Substitutions in a nanobody directed at an HI0074 family protein

The starting design was a 116-residue nanobody set against a largely helical face of its target, an HI0074 family nucleotidyltransferase substrate binding protein from Methylococcaceae. All structures and binding outcomes here were computed, and none was measured.

Target sequence: MPEAYLDSIEQHSRERREDLDGLSVIAAERPFSRIERRAAERALQILIGACIGTAKFWLKAEHLNLPLDAYESFAKLAELQKLSLDELKQWRKIVGMRNALVPDYPAIDADLLRTVLAERSYDFLIDFILKVKRQCTTQR

Starting nanobody: EVQLQASGGGLVQAGGSLRLSCAASRSFFIAGDMGWYRQAPGKQRELVASISSDGITEYPDSVKGRFAISRDNAENTVYLQMNSLKPEDTAVYYCNTELWPGRSFWGQGTQVTVSS

A model of the two together, with the target as the first chain:
Amino acid sequence: MPEAYLDSIEQHSRERREDLDGLSVIAAERPFSRIERRAAERALQILIGACIGTAKFWLKAEHLNLPLDAYESFAKLAELQKLSLDELKQWRKIVGMRNALVPDYPAIDADLLRTVLAERSYDFLIDFILKVKRQCTTQR
Amino acid sequence: EVQLQASGGGLVQAGGSLRLSCAASRSFFIAGDMGWYRQAPGKQRELVASISSDGITEYPDSVKGRFAISRDNAENTVYLQMNSLKPEDTAVYYCNTELWPGRSFWGQGTQVTVSS
Repeated sequence: MPEAYLDSIEQHSRERREDLDGLSVIAAERPFSRIERRAAERALQILIGACIGTAKFWLKAEHLNLPLDAYESFAKLAELQKLSLDELKQWRKIVGMRNALVPDYPAIDADLLRTVLAERSYDFLIDFILKVKRQCTTQR
Repeated sequence: EVQLQASGGGLVQAGGSLRLSCAASRSFFIAGDMGWYRQAPGKQRELVASISSDGITEYPDSVKGRFAISRDNAENTVYLQMNSLKPEDTAVYYCNTELWPGRSFWGQGTQVTVSS
């Protein structure tokens, strides 16, 4: 069960990265169409959700109570020195971005979204998931 | 397009108070860390106050206890209450939003001048 959960998360995150990689090429060259923008927003929303679930999984593996809010999960990991303070500041902003994403009427500035894609900032999200999987499977 | 509208600067006597305002677009307000920076002539821009989307505040020692940042979620606005002002607080004050992945967006500056 624990390894199956992380394997599933990794697989779904790889699929989202493939979508984002395609959009990244577009973002580097031109503004998104409406459909491309919605695809980018949805893929990021899903991937950030996967990171939140992964953070909660890590806390559960450390035998800790799970916080109700998403940011608190990352804050607890930082208290355990699993995340640096700089990483925690990044996660605060990432959770803020997730809260502003809406599928039908996105609240996020189009140029910001394009920057996240063109600069491949979403790799930070994938890297976190892989880090947790490595930490949790290596200890078994 | 960035929509950060700062206001409230002016001339004030030492020991006095001013309140700066910065209206932000809803997306920047929800997603971003909001902040105030200042720049005196010949100096680098420095952080004065920040407030995260969940209300965590930070201040440098030079203003701690005298300045207070707050947010009004209904108006998508952040405020900087500046009390016990000193001549060394004289600067252009800028509001800012910092969004993932670390992109900063800046408002126009507002001049604060503290006379002795």

Numbering runs sequentially along each chain and follows no antibody scheme. In CDR1, F28 lay against target D109, I30 against target N99 and A100, and D33 formed a salt bridge with target R92, which S52 of CDR2 also touched. In CDR3, E98 paired with target K93, while L99, W100, P101 and R103 covered a partly nonpolar surface that included target I94, M97, L112 and V116. Each variant was built on the incumbent, the best design so far, and ranked against it. Substituted positions always belong to the nanobody.

The first variant combined I to V at position 30 with W to T at position 100. I30 had touched target N99 and A100, and W100 had spanned target K93, I94, M97, V116, S121 and L125. It ranked far lower, with no reliable placement on the target. Threonine probably left much of the tryptophan's surface uncovered, although the shorter valine may have contributed.

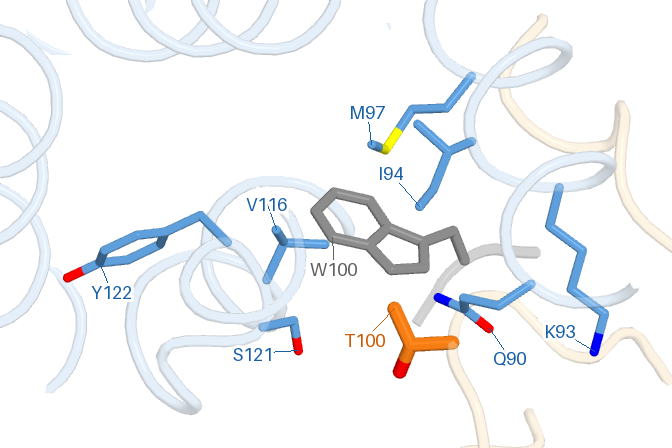
W to T at position 100 near target K93, I94 and M97, with the old side chain gray, the new one orange and target residues blue. Only one of the repeated predictions is pictured each time, with dashes for its possible hydrogen bonds; a bond that most other predictions lack is treated as absent in the text.

The second variant paired W to F at position 100, in that same patch, with P to T at position 101, where proline had rested on target V116 and S121. It ranked higher and became the incumbent. F100 retained target K93, I94, M97 and S121, traded V116 and L125 for Q90 and F124, and hydrogen bonded to Q90 through its backbone. T101 touched only target S121. CDR1 gained contacts with target M97, D109 and L112, while R103 lost its hydrogen bond to target T115. A smaller ring and a freer backbone may together have let the nanobody settle more closely.

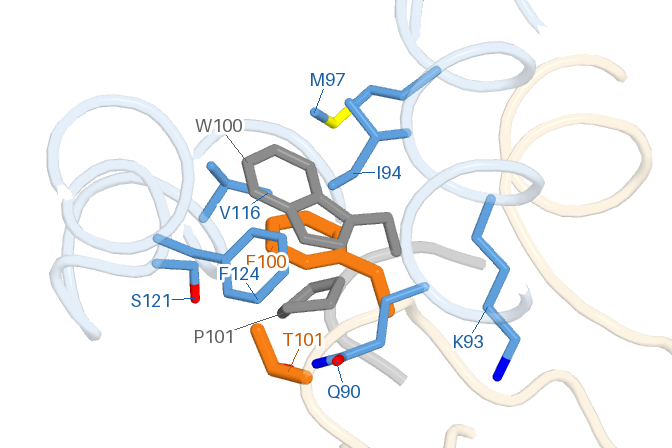
W to F at position 100 and P to T at position 101, with target Q90, K93, I94, M97 and S121.

Next came R to M at position 26 and D to S at position 33. R26 had touched target P106, and D33 now bridged both target R92 and K93. The variant ranked far lower and had no dependable pose. Removing an acid from beside these basic residues was a plausible cause, but the loss of R26 could not be excluded.

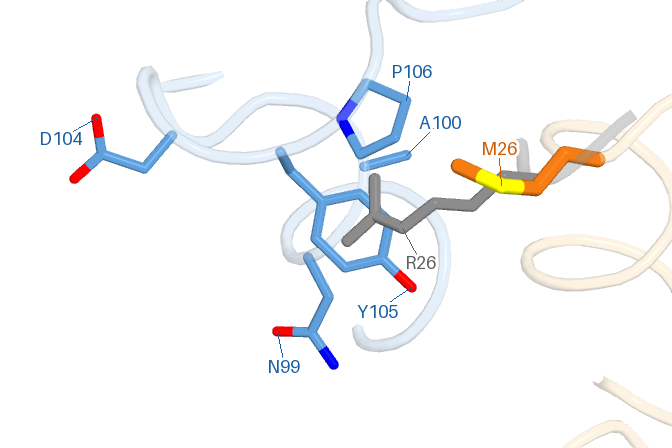
R to M at position 26, with target N99, D104 and P106.

R to M at position 26, beside target P106, was then combined with T to Y at position 101, beside target S121. The result ranked far lower, without a credible complex. The recurrence cast suspicion on M26, though tyrosine may also have been too bulky.

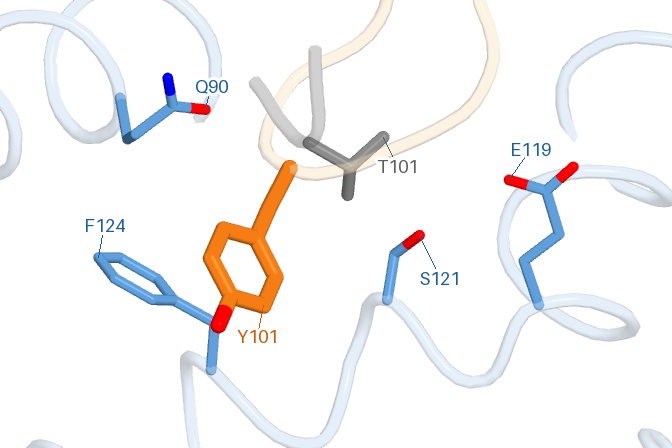
T to Y at position 101, with target Q90, E119, S121 and F124.

Another variant carried I to R at position 30, next to target N99 and A100, and D to N at position 54, where the CDR2 aspartate formed a salt bridge with target R92. This design ranked lower. R30 touched target G96 and A100, N54 met R92 without the charge pairing, and E58 lost a salt bridge to target K89. Both substitutions made the nanobody more positive, which probably suited this basic stretch poorly.

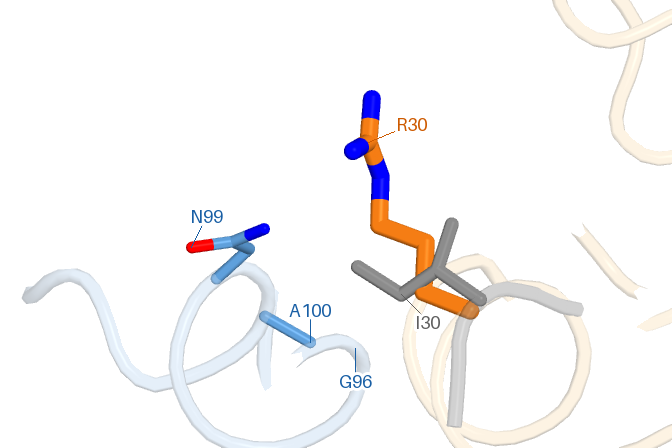
I to R at position 30, with target G96, N99 and A100.

R to W at position 26 and D to W at position 54 replaced the residues contacting target P106 and R92, respectively. The variant ranked far lower, and its position on the target was uncertain. Either large ring could have crowded the interface, and W54 could not supply the salt bridge.

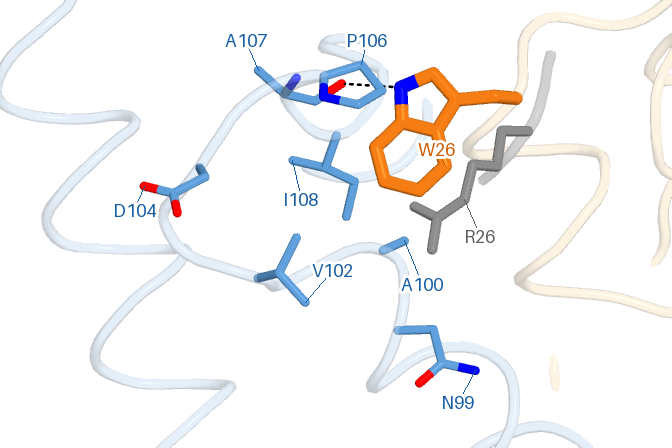
R to W at position 26, with target N99, D104, P106 and I108.

In CDR3, R to K at position 103 accompanied F to N at position 105. Both original residues lay on target T115, and R103 also paired with target E119. The pair ranked far lower and yielded no trustworthy pose. Because lysine preserved the charge, losing the phenyl ring seemed the likelier cause.

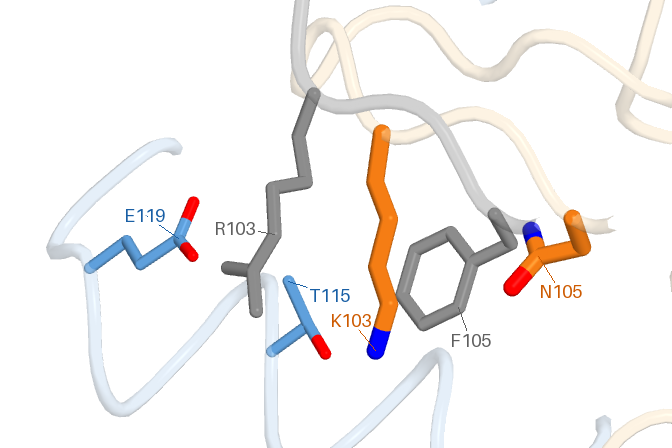
R to K at position 103 and F to N at position 105, with target T115 and E119.

S to N at position 27 was tested with S to I at position 52. S27 had touched target I108 and hydrogen bonded to the backbone of D109, while S52 adjoined target R92. The variant ranked far lower, with no settled binding mode. One or both sites may have had room only for a small side chain.

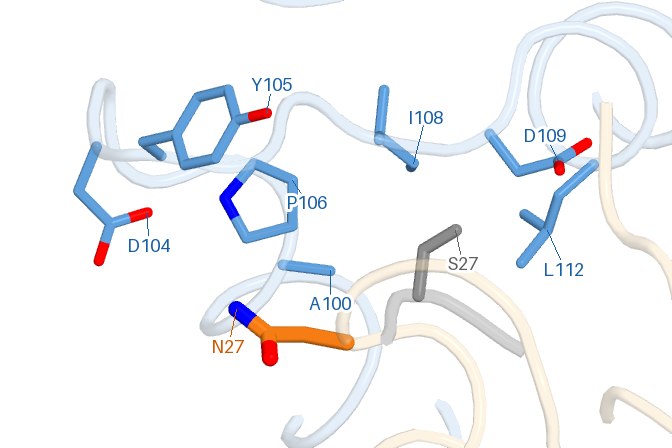
S to N at position 27, overlaid on the incumbent's pose, with target P106, I108 and D109.

The next variant joined I to T at position 30, facing target N99 and A100, with F to Y at position 100, in the patch around target I94 and M97. It ranked far lower and could not be placed with confidence. Each substitution added a hydroxyl to a nonpolar side chain, and burying either without a partner could have been costly.

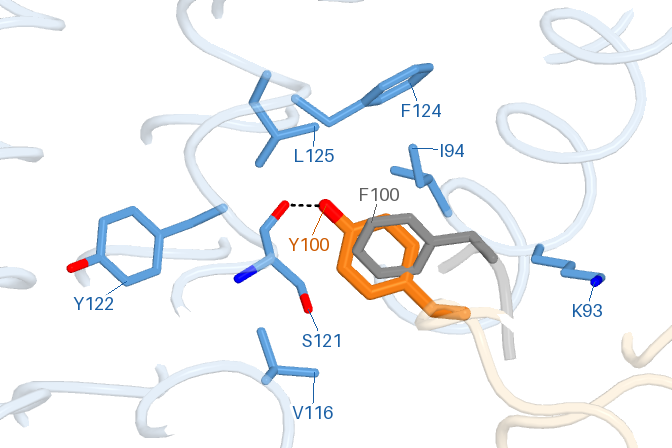
F to Y at position 100, with target K93, I94, S121 and F124.

D to Y at position 54 came with L to K at position 99. D54 had paired with target R92, while L99 had covered target L112 and made a backbone hydrogen bond to K93. This variant ranked far lower, lacking a reliable pose. It removed an acid and put a charge at a hydrophobic contact, either of which might explain the drop.

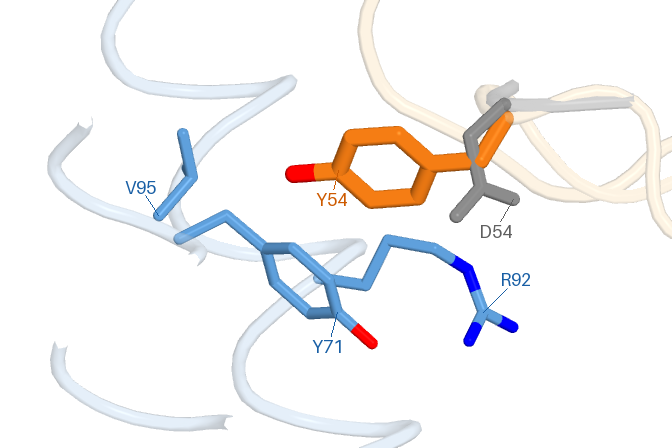
D to Y at position 54, overlaid on the incumbent's pose, with target Y71, R92 and V95.

F to M at position 100 and R to Y at position 103 altered the residues against target I94 and M97 and against T115 and E119, respectively. The design ranked far lower, and no convincing complex emerged. Flexible methionine may have filled the patch less well than a flat ring, and tyrosine could not form the salt bridge to target E119.

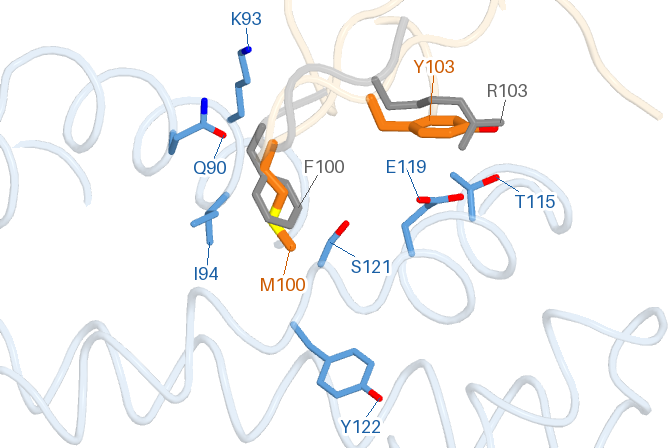
F to M at position 100 and R to Y at position 103, with target K93, I94, T115 and E119.

Within CDR1, S to F at position 27 was paired with F to H at position 28. S27 had bonded to the backbone of target D109, and F28 had rested on target D109 and L112. The variant ranked far lower, its pose unresolved. Loss of the serine hydroxyl, added bulk and a more polar ring beside target L112 were all possible reasons.

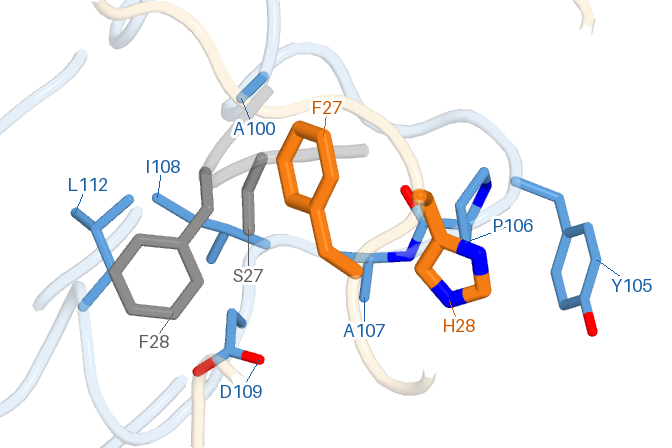
S to F at position 27 and F to H at position 28, overlaid on the incumbent's pose, with target I108, D109 and L112.

I to L at position 30, against target N99 and A100, was combined with S to N at position 53, where serine only grazed target R92. The variant ranked higher, and both substitutions were carried forward. L30 kept the same partners, while N53 hydrogen bonded to both the backbone and side chain of target R92. The longer reach of the amide offered a likely explanation, though a better leucine fit may have helped. E58 again lost its bridge to target K89, suggesting that this pairing was dispensable.

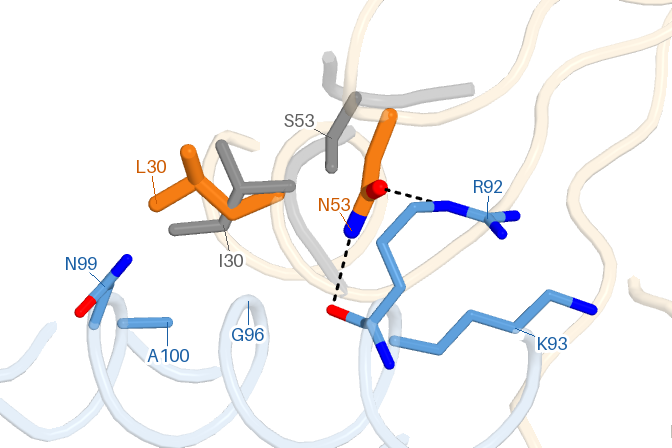
I to L at position 30 and S to N at position 53, with target R92, G96, N99 and A100.

On this incumbent, D to E at position 33 and T to I at position 101 changed the acid bridging target R92 and K93 and the residue touching target S121. The result ranked far lower. E33 paired with target K89 instead, and I101 touched target F124 and made a backbone hydrogen bond to Q90. Hydrogen bonds from N53, E98 and F100 to target R92, K93 and Q90, respectively, disappeared. The larger side chains appeared to have shifted the interface out of register.

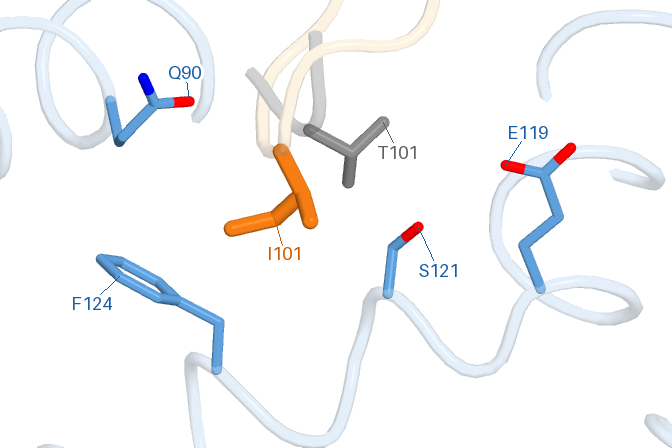
T to I at position 101, with target Q90, S121 and F124.

N to F at position 53 was tested alongside R to K at position 103. N53 had hydrogen bonded to target R92, and R103 had contacted target T115 and E119. The variant ranked about level, so the incumbent stayed. F53 lay across target R92, V95 and G96, and K103 preserved the arginine's contacts, supporting the earlier suspicion of N105. D33 lost its salt bridges, but R26 and L30 gained hydrogen bonds to the target backbone at N99 and M97. These gains and losses may have canceled.

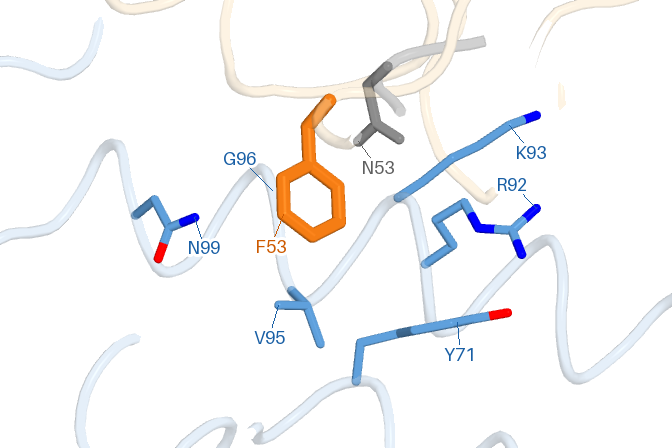
N to F at position 53, with target R92, V95 and G96.

T to S at position 101, beside target S121, came with S to Q at position 104, which had no persistent target contact. This variant ranked higher and replaced the incumbent. S101 only brushed target E119 and S121, Q104 made no lasting contact, and R103 added packing against target E119. The smaller serine may have eased the loop's fit, but the contacts did not clearly explain the gain.

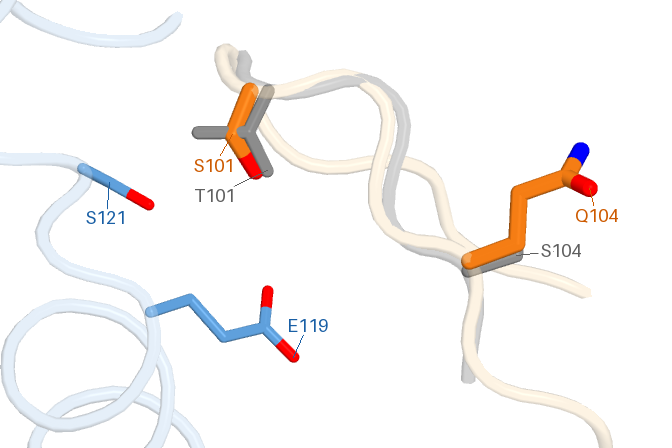
T to S at position 101 and S to Q at position 104, with target E119 and S121.

L to W at position 30 and F to K at position 100 replaced the residues lying on target N99 and A100 and on the patch around I94 and M97. The variant ranked far lower, with no reliable placement. Tryptophan may have crowded the helix, while lysine would have brought a charge to nonpolar residues beside target K93.

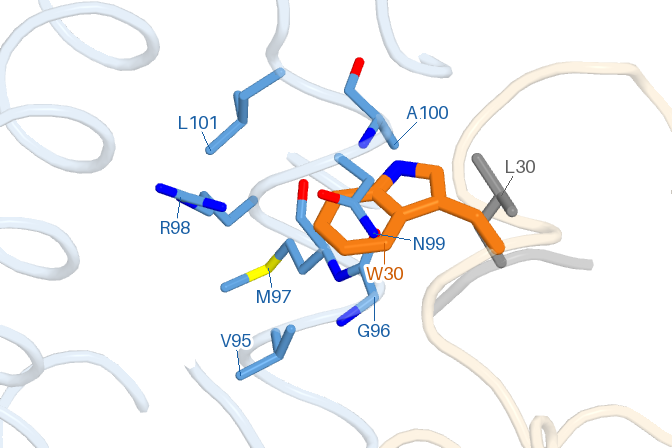
L to W at position 30, overlaid on the incumbent's pose, with target G96, M97, N99 and A100.

The best design overall carried L30, N53, F100, S101 and Q104 and ranked far higher than the start. Its confidently modelled interface also included framework contacts, from E1 and V2 to target D111 and from S25 to target D109.

Final nanobody: EVQLQASGGGLVQAGGSLRLSCAASRSFFLAGDMGWYRQAPGKQRELVASISNDGITEYPDSVKGRFAISRDNAENTVYLQMNSLKPEDTAVYYCNTELFSGRQFWGQGTQVTVSS

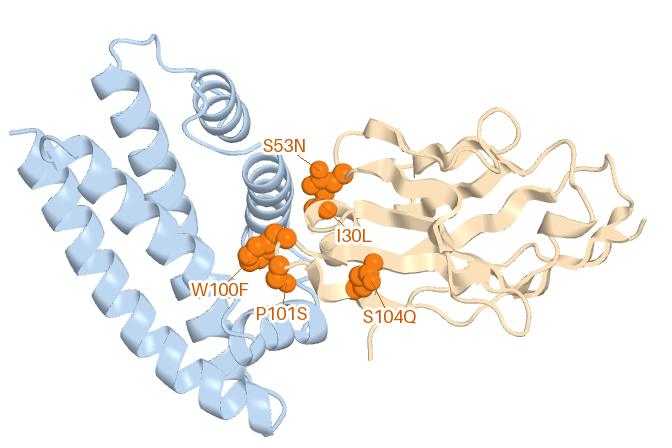
The final complex, with the target pale blue, the nanobody pale orange and side chains that differ from the start as orange spheres.

Because substitutions came in pairs, preferences at single positions remained inferences. The predictions favored phenylalanine at nanobody position 100 over target I94 and M97, leucine at 30 against target N99 and A100, and hydrophobic F28, L99 and F105 around target L112 and T115. Target R92 and K93 were well matched by nanobody D33, D54 and E98, with asparagine or possibly phenylalanine at 53. The predictions also favored arginine or lysine at 103 opposite target E119, serine at 27 and 101, and retention of R26. They argued against polar or charged residues at the hydrophobic contacts, removing or lengthening the acids facing target R92, and adding much bulk at positions 27, 30, 52 and 101.